User: The target is the phosphocarrier protein HPr from Bacillota: MKQATLKLTNRLGLHARPAAQFVQTAAKFSSKVTLTGNNKTVDAKSVLSVMTMGLTGGMEVTLIAEGEDEAACIAALSELIESQFGEE

The starting binder is a 93-residue minibinder: SLLKLFESLGSEHEEIGSELSPKTLWNVIQNLRELLEWLREEEDDSDEAKKERKALKKAFRFISKERLERFPGADDEDGVDPEEVREEYKEFQ

In silico complex, binder last:
């Protein structure tokens, strides 16, 4: 099991395009991935669930991955958040 | 591609039904609207992109219908009027 706690630093947080990118990235891995934030915990591979969370910039999130590729999964999702979803 | 993600939205709503509220459905509706605007601005006319936009519109219509049916007269805590939801639904048909 691997875990990371990060702060959303992009202005709008995990909404719309960032949310879709996050879920799409998580879906590439076989690990079970859990996203916690805004007092909610959801399956990180469910775009509907992620969109219900209302995660805005400045909020803290916790990622938990469990599986054969858990380390790579956490690294990829952490990088996505730290790069502010490659926002142009 | 985003196609699989958008196609799954309609089937997943039953699994999180107990967490649905006017506010959470409004969050989803706004996310879907912004995604539609983003995809339209890319002006990608490929068949794959057209399928993605179609699936996203279908998901938007489905979630908007759920908001209106489950909470027909309710304003959420952010003051969202059900008529605004209906107008966005019409815009993306």
């Amino acid at each position: 099991m691997k875990q990371a706690t990060l702060k959303l630093t992009n202005r709008l947080g995990l909404h719309a395009r960032p949310a879709a990118q996050f879920v799409q990235t998580a879906a590439k891995f076989s690990s079970k991935v859990t996203l916690t934030g805004n007092n909610k915990t959801v399956d990180a591979k469910s775009v509907l669930s992620v969109m219900t969370m209302g995660l805005t910039g400045g909020m803290e999130v916790t990622l938990i991955a469990e599986g054969e590729d858990e380390a790579a999964c956490i690294a990829a999702l952490s990088e996505l958040i730290e790069s502010q979803f490659g926002e142009e | 591609s985003l196609l699989k993600l958008f196609e799954s939205l309609g089937s997943e709503h039953e699994e999180i039904g107990s967490e649905l509220s006017p506010k959470t459905l409004w969050n989803v509706i706004q996310n879907l609207r912004e995604l539609l605007e983003w995809l339209r601005e890319e002006e990608d006319d490929s068949d794959e992109a057209k399928k993605e936009r179609k699936a996203l519109k279908k998901a938007f219509r489905f979630i908007s219908k759920e908001r209106l049916e489950r909470f027909p007269g309710a304003d959420d805590e952010d003051g969202v009027d059900p008529e605004e939801v209906r107008e966005e639904y019409k815009e993306f048909q």

How does it sit?

Model: All structures and binding effects here are computed predictions, not measurements. In binder helix 1, L5 lies against HPr V23 and Q24, while L9 and I16 meet HPr L48. In helix 2, V28 and L32 cover HPr M51, N31 hydrogen-bonds to the HPr A16 backbone, and L35 and W38 rest on HPr R17.

User: The first trial is L2F/E12Q/Y89R. Binder L2 grazes HPr A20 and Q24, E12 hydrogen-bonds to HPr S46, and Y89 has no steady contact. What do you predict for engagement?

Model: Probably much stronger engagement, making this the current lead. F2 lies across HPr A20, Q21 and Q24, and Q12 bonds to the HPr L48 backbone. Binder N27 and N31 gain hydrogen bonds to the HPr T52 backbone and H15, respectively. The broader ring and neutral amide may both help.

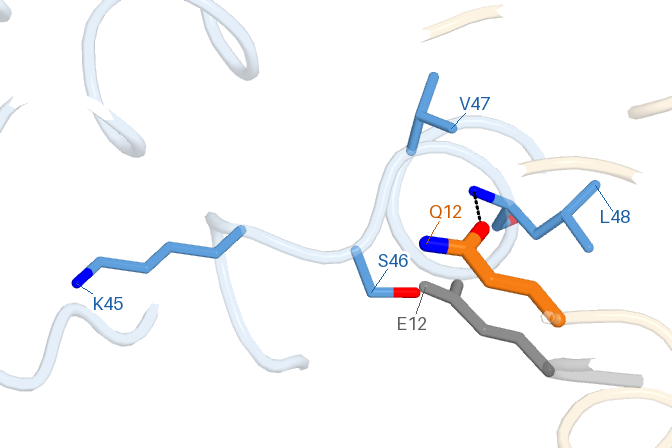
E12Q beside HPr S46 and L48, with the old side chain gray, the new one orange and target residues blue. In every panel, a dashed line is a polar contact in that particular model; the text follows the consensus of the predictions, so the two can differ.

User: Would I regret ordering Q12E/N27R/Q30K? Binder Q12 and N27 bond to HPr's backbone, and Q30 brushes HPr H15.

Model: Probably; predicted binding gets worse. Both backbone bonds survive, but R27 sits near HPr K40, suggesting repulsion between positive charges. Binder N31 also loses its bond to HPr H15.

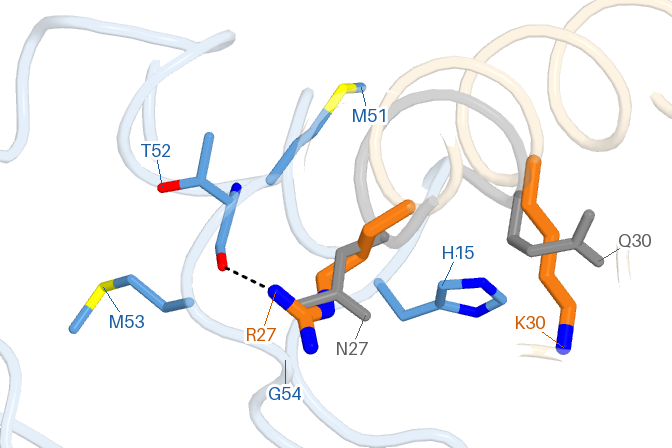
N27R/Q30K with HPr H15, T52 and G54.

User: Would you expect F6L/E15T/I16T to destabilise the complex? Binder F6 and E15 skim HPr A20 and S46, respectively; I16 contacts HPr L48 and T52.

Model: Yes, likely severely, and no reliable pose emerges. Threonines may weaken helix 1 and cover HPr L48 poorly.

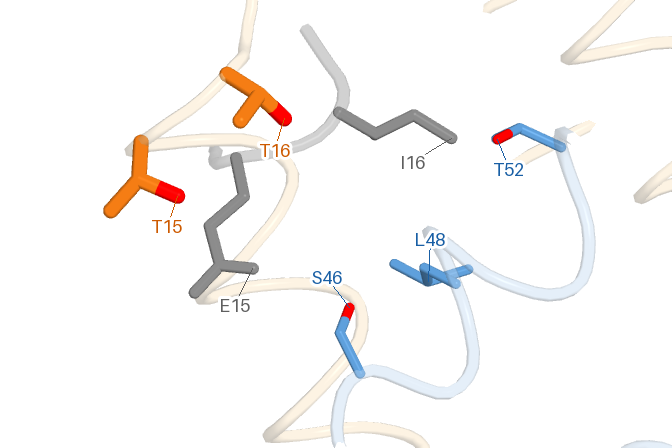
I16T/E15T laid onto the earlier design's pose, near HPr S46, L48 and T52.

User: Predict the consequence of Q12N/T24L/Q30S. Binder Q12 holds HPr L48, T24 touches HPr T52, and Q30 skims HPr H15.

Model: Probably much weaker engagement. L24 still meets HPr T52, but N12 and S30 make no steady contact. Asparagine may be too short to reach the HPr L48 backbone.

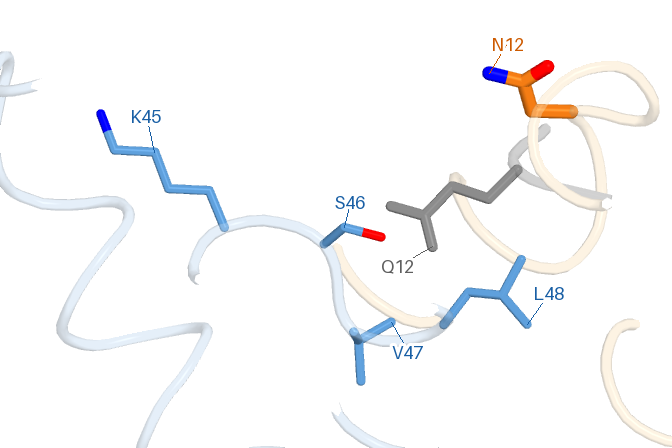
Q12N beside HPr S46, V47 and L48.

User: Is Q12M/Q30S/N31W an order I'd regret? Besides the Q12 and Q30 contacts, it alters binder N31, which bonds to HPr H15 and A16.

Model: Probably; predicted binding is far worse, with no dependable placement. Methionine cannot replace the amide's hydrogen bonding, and tryptophan may crowd the site.

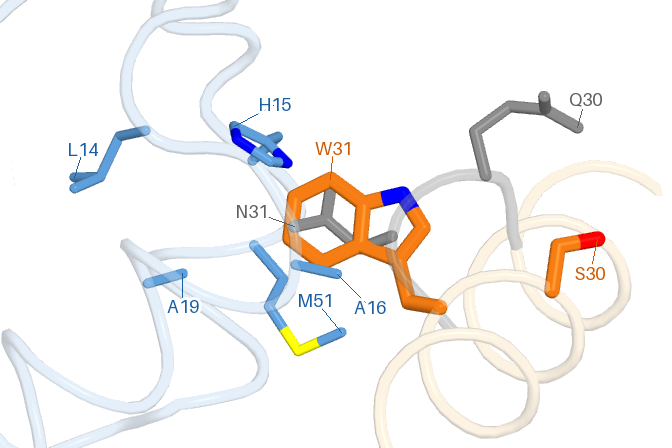
N31W/Q30S near HPr H15, A16 and M51.

User: Would F2Y/Q12R/Q30F destabilise the complex? Binder F2 covers HPr A20, Q21 and Q24, Q12 holds HPr L48, and Q30 grazes HPr H15.

Model: Yes, it is likely destabilised. Y2 and F30 keep those contacts, but R12 disengages, and binder N31 and E34 lose bonds to HPr H15. Lost hydrogen bonding is a plausible cause.

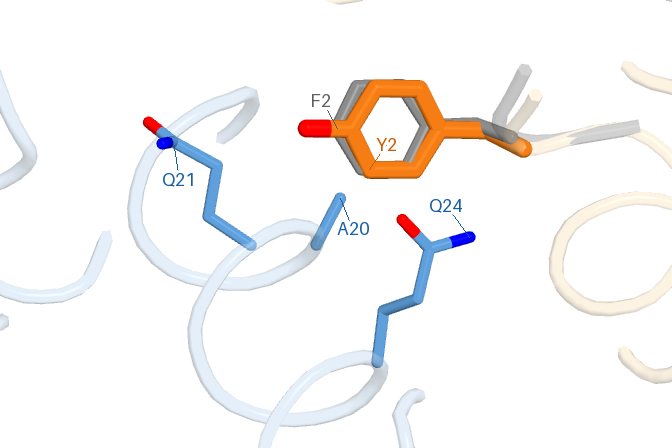
F2Y against HPr A20, Q21 and Q24.

User: What do you predict for F2N/Q12Y/N31P? It replaces the binder's ring on HPr Q21 and its amides at HPr L48 and H15.

Model: Probably far weaker engagement, with the pose uncertain. Proline may disrupt helix 2, and asparagine offers less packing surface than phenylalanine.

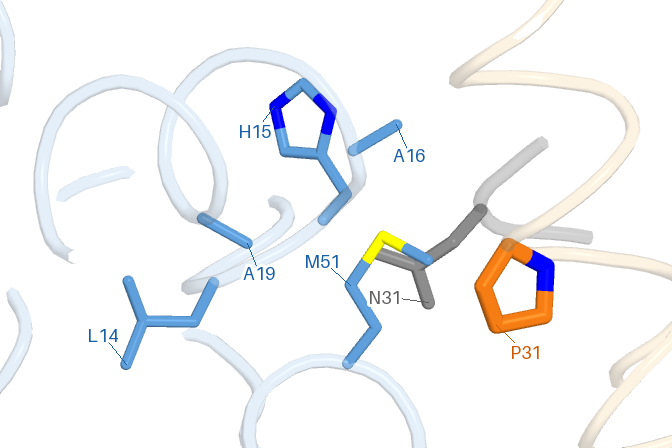
N31P near HPr H15, A16 and M51.

User: Would I regret L9I/E15T/L35E? Binder L9 contacts HPr V47 and L48, E15 grazes HPr S46, and L35 rests on HPr A16 and R17.

Model: Probably; predicted binding falls sharply, and no trustworthy pose appears. Despite the nearby arginine, glutamate may be a poor substitute for leucine's nonpolar packing.

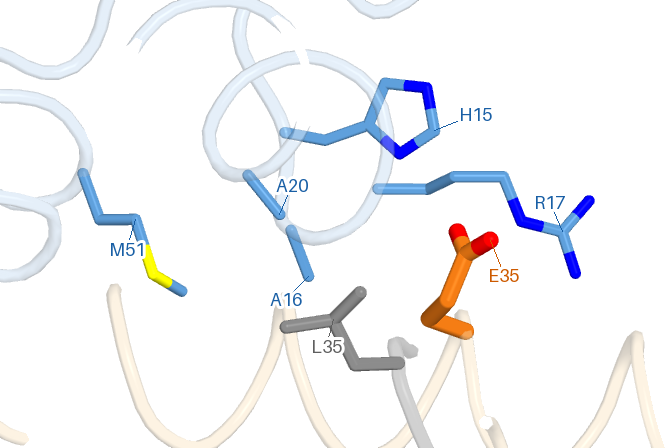
L35E near HPr A16 and R17.

User: Do you expect F2L/Q30K/N31M to destabilise the complex? Binder F2 reaches HPr Q21, Q30 skims HPr H15, and N31 bonds to HPr H15 and A16.

Model: Yes, likely by a lot. L2 misses HPr Q21, M31 packs without hydrogen bonding, and binder Q12 and N27 lose their backbone bonds. Packing alone seems insufficient here.

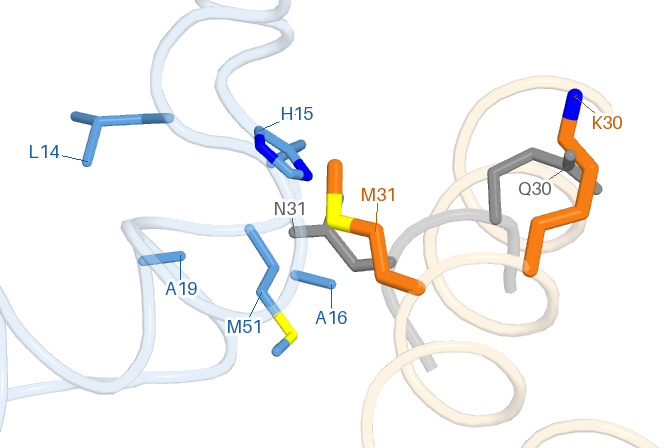
N31M/Q30K with HPr H15, A16 and M51.

User: Predict the effect of W26F/D81S/E88Y, where none of the old residues steadily touches HPr.

Model: Probably no real change in engagement. The replacements make no steady contact either, which may explain the tolerance. The current lead stays.

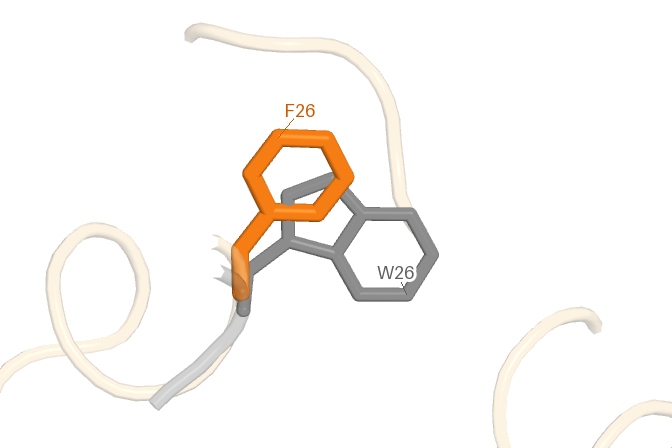
W26F, with no target residue close enough to draw.

User: Would I regret F2Y/L5F/Q12Y? Binder F2 and L5 share HPr A20, L5 also meets HPr V23 and V47, and Q12 holds HPr L48.

Model: Probably; predicted binding is much worse. F5 reaches HPr Q24 and A27, but Y12 disengages and binder N27 leaves HPr T52. The added bulk may shift how the helices sit.

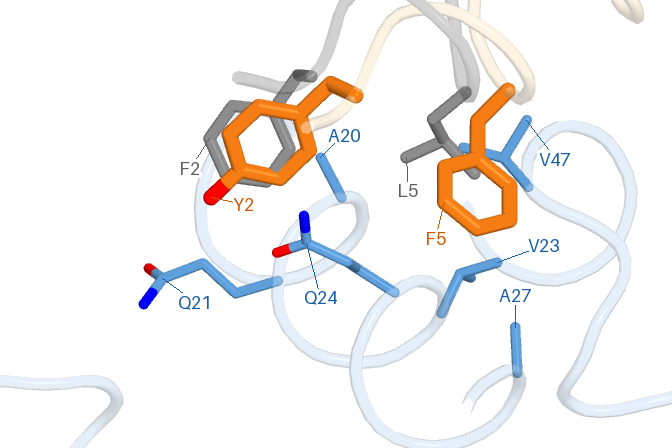
L5F/F2Y against HPr A20, V23, Q24 and A27.

User: Would T24E/R40K/D76E destabilise the complex? Binder T24 touches HPr T52; the other two have no steady contact.

Model: No, the complex is likely stabilised, and this becomes the current lead. E24 keeps that contact and forms a salt bridge with HPr K40, plausibly the main benefit. Binder Q12 adds bonds to HPr S46 and the V47 backbone.

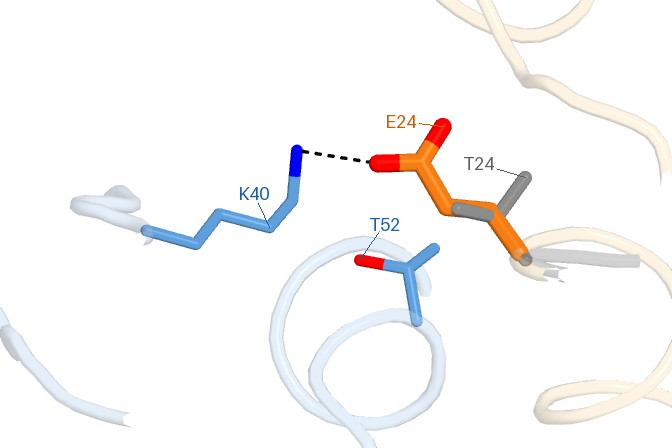
T24E with HPr K40 and T52.

User: What do you predict for L9E/N31L/W38Y? Binder L9 lies on HPr V47 and L48, N31 bonds to HPr H15, A16 and M51, and W38 covers HPr R17.

Model: Probably much weaker engagement, without a credible pose. Putting charge against a hydrophobic patch while removing a bonding amide could explain it.

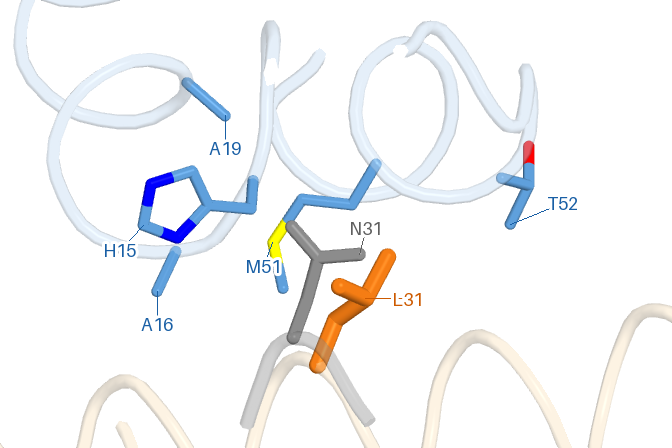
N31L near HPr H15, A16 and M51.

User: Would I regret ordering N27L/Q30Y/N31Y? Binder N27 bonds to HPr T52, Q30 grazes HPr H15, and N31 bonds to it.

Model: Probably; predicted binding drops steeply. L27 makes only glancing contact, Y31 packs without hydrogen bonds, and binder V28 loses HPr M51 and T52. The small amides may let helix 2 sit closer.

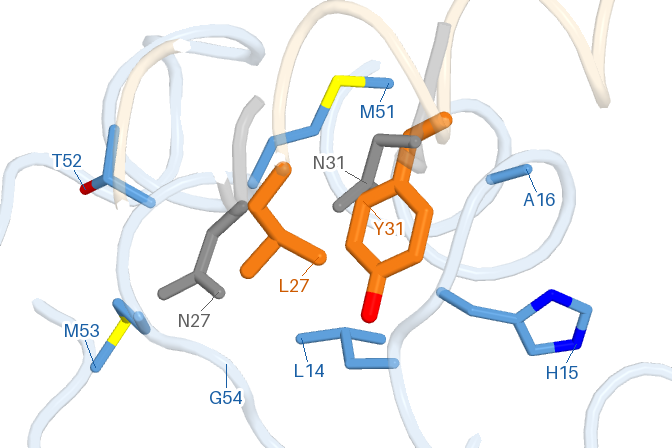
N31Y/N27L with HPr H15, M51 and T52.

User: Would S8T/Q30R/N31T destabilise the complex? Binder S8 skims HPr V47, while Q30 and N31 face HPr H15.

Model: Yes, likely greatly. T31 touches HPr H15 and M51 but makes none of asparagine's hydrogen bonds, suggesting that being small and polar is not enough.

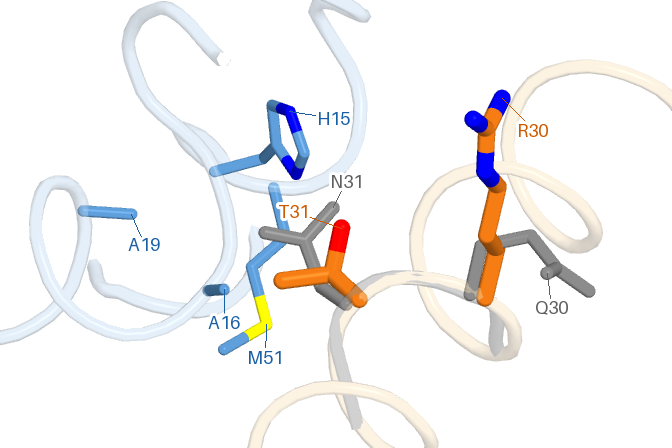
N31T/Q30R near HPr H15, A16 and M51.

User: Predict the consequence of F6L/E24N/N27Y. Binder F6 brushes HPr A20, E24 pairs with HPr K40, and N27 bonds to HPr T52.

Model: Probably far weaker engagement, and the placement is unresolved. Losing the negative charge and the neighbouring amide may loosen this end of helix 2.

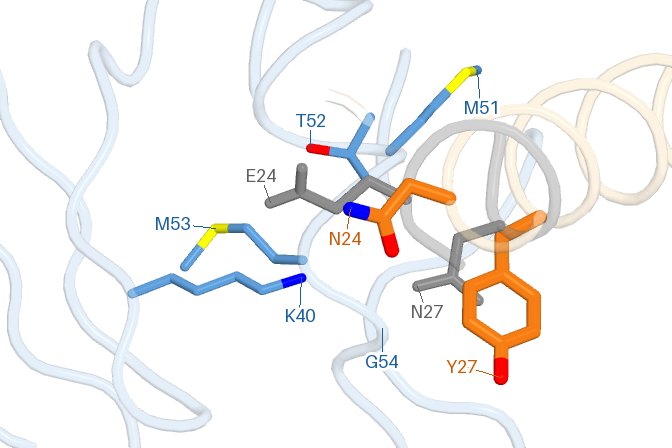
N27Y/E24N near HPr K40 and T52.

User: Is S1Q/L9Y/E34I one I'd regret? Binder S1's backbone bonds to HPr Q24, L9 contacts HPr V47 and L48, and E34 bonds to HPr H15.

Model: Probably; predicted binding is far worse. Q1 and I34 lose those bonds, Y9 keeps only HPr L48, and binder Q12 leaves HPr S46. Tyrosine may fit this patch poorly.

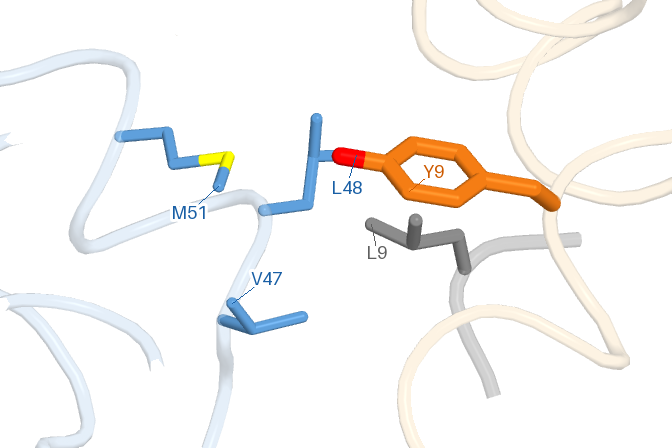
L9Y beside HPr V47, L48 and M51.

User: Would G10L/H13A/P82A destabilise the complex? Binder H13 grazes HPr L48; the others have no steady contact.

Model: No, it is likely stabilised, and this becomes the current lead. The new residues add no contacts, though binder L9 gains HPr M51 and Q12 loses its HPr V47 bond. Contacts hardly explain the gain; leucine and alanine may steady the helices.

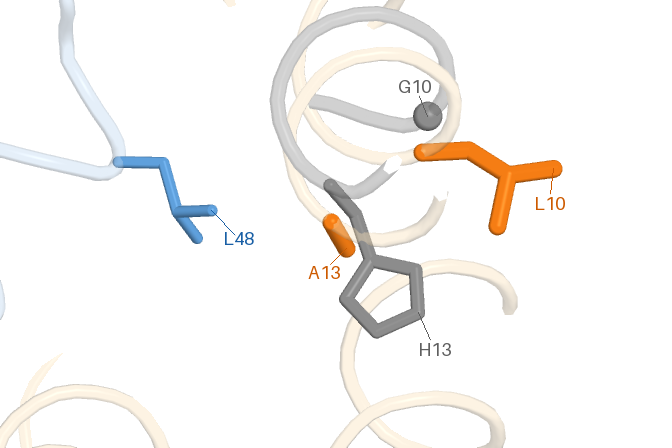
H13A/G10L near HPr L48.

User: What do you predict for L32I/R33Y/F92Y? Only binder L32 steadily touches the target, at M51.

Model: Probably about the same engagement, so the current lead stays. I32 only grazes HPr M51 and binder E34 loses its bond to HPr H15, suggesting some slack in those contacts.

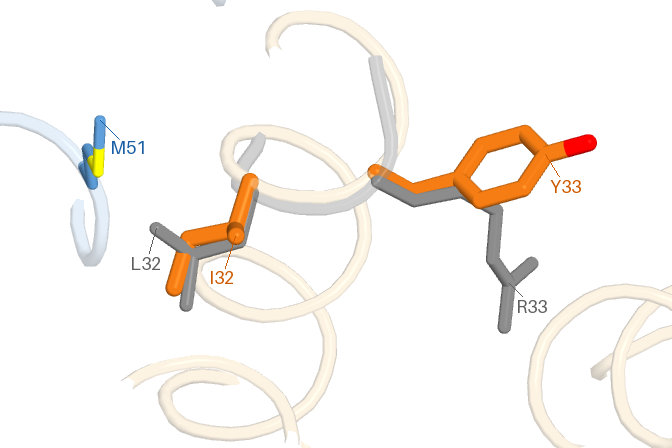
L32I/R33Y near HPr M51.

User: Which design comes out best, and what does this target want?

Model: The best carries L2F/E12Q/Y89R, T24E/R40K/D76E and G10L/H13A/P82A: SFLKLFESLLSQAEEIGSELSPKELWNVIQNLRELLEWLKEEEDDSDEAKKERKALKKAFRFISKERLERFPGADEEDGVDAEEVREERKEFQ

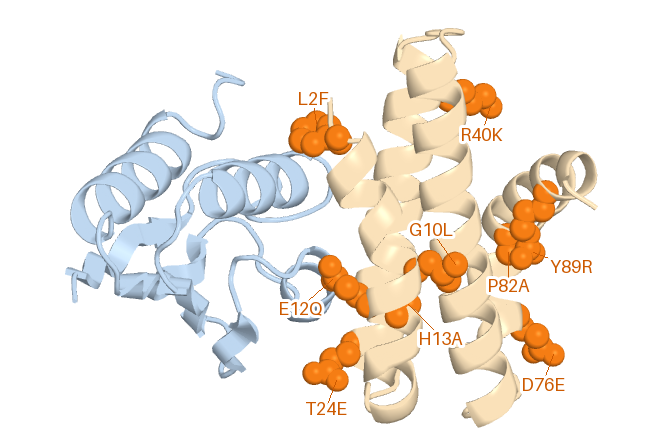
The final complex, with HPr pale blue, the binder pale orange and side chains changed from the start as orange spheres.

Its modelled interface is confident and its predicted binding far better than the start's. Mutations came in groups, so individual preferences are inferences.

The predictions favor nonpolar coverage of HPr V47, L48 and M51 by binder L9, I16 and V28, with F2 and L5 around HPr A20, and L35 and W38 on HPr R17. Around that packing they favor binder amides: Q12 at HPr S46 and the L48 backbone, N27 at the HPr T52 backbone, and N31 at HPr H15 and the A16 and M51 backbones. They also favor an acid at binder 24, facing HPr K40, and helix-friendly residues at binder 10, 13 and 82.

They disfavor replacing those amides, positive charge near HPr K40, acids at binder 9 or 35, and aromatic bulk at binder 5 or 9.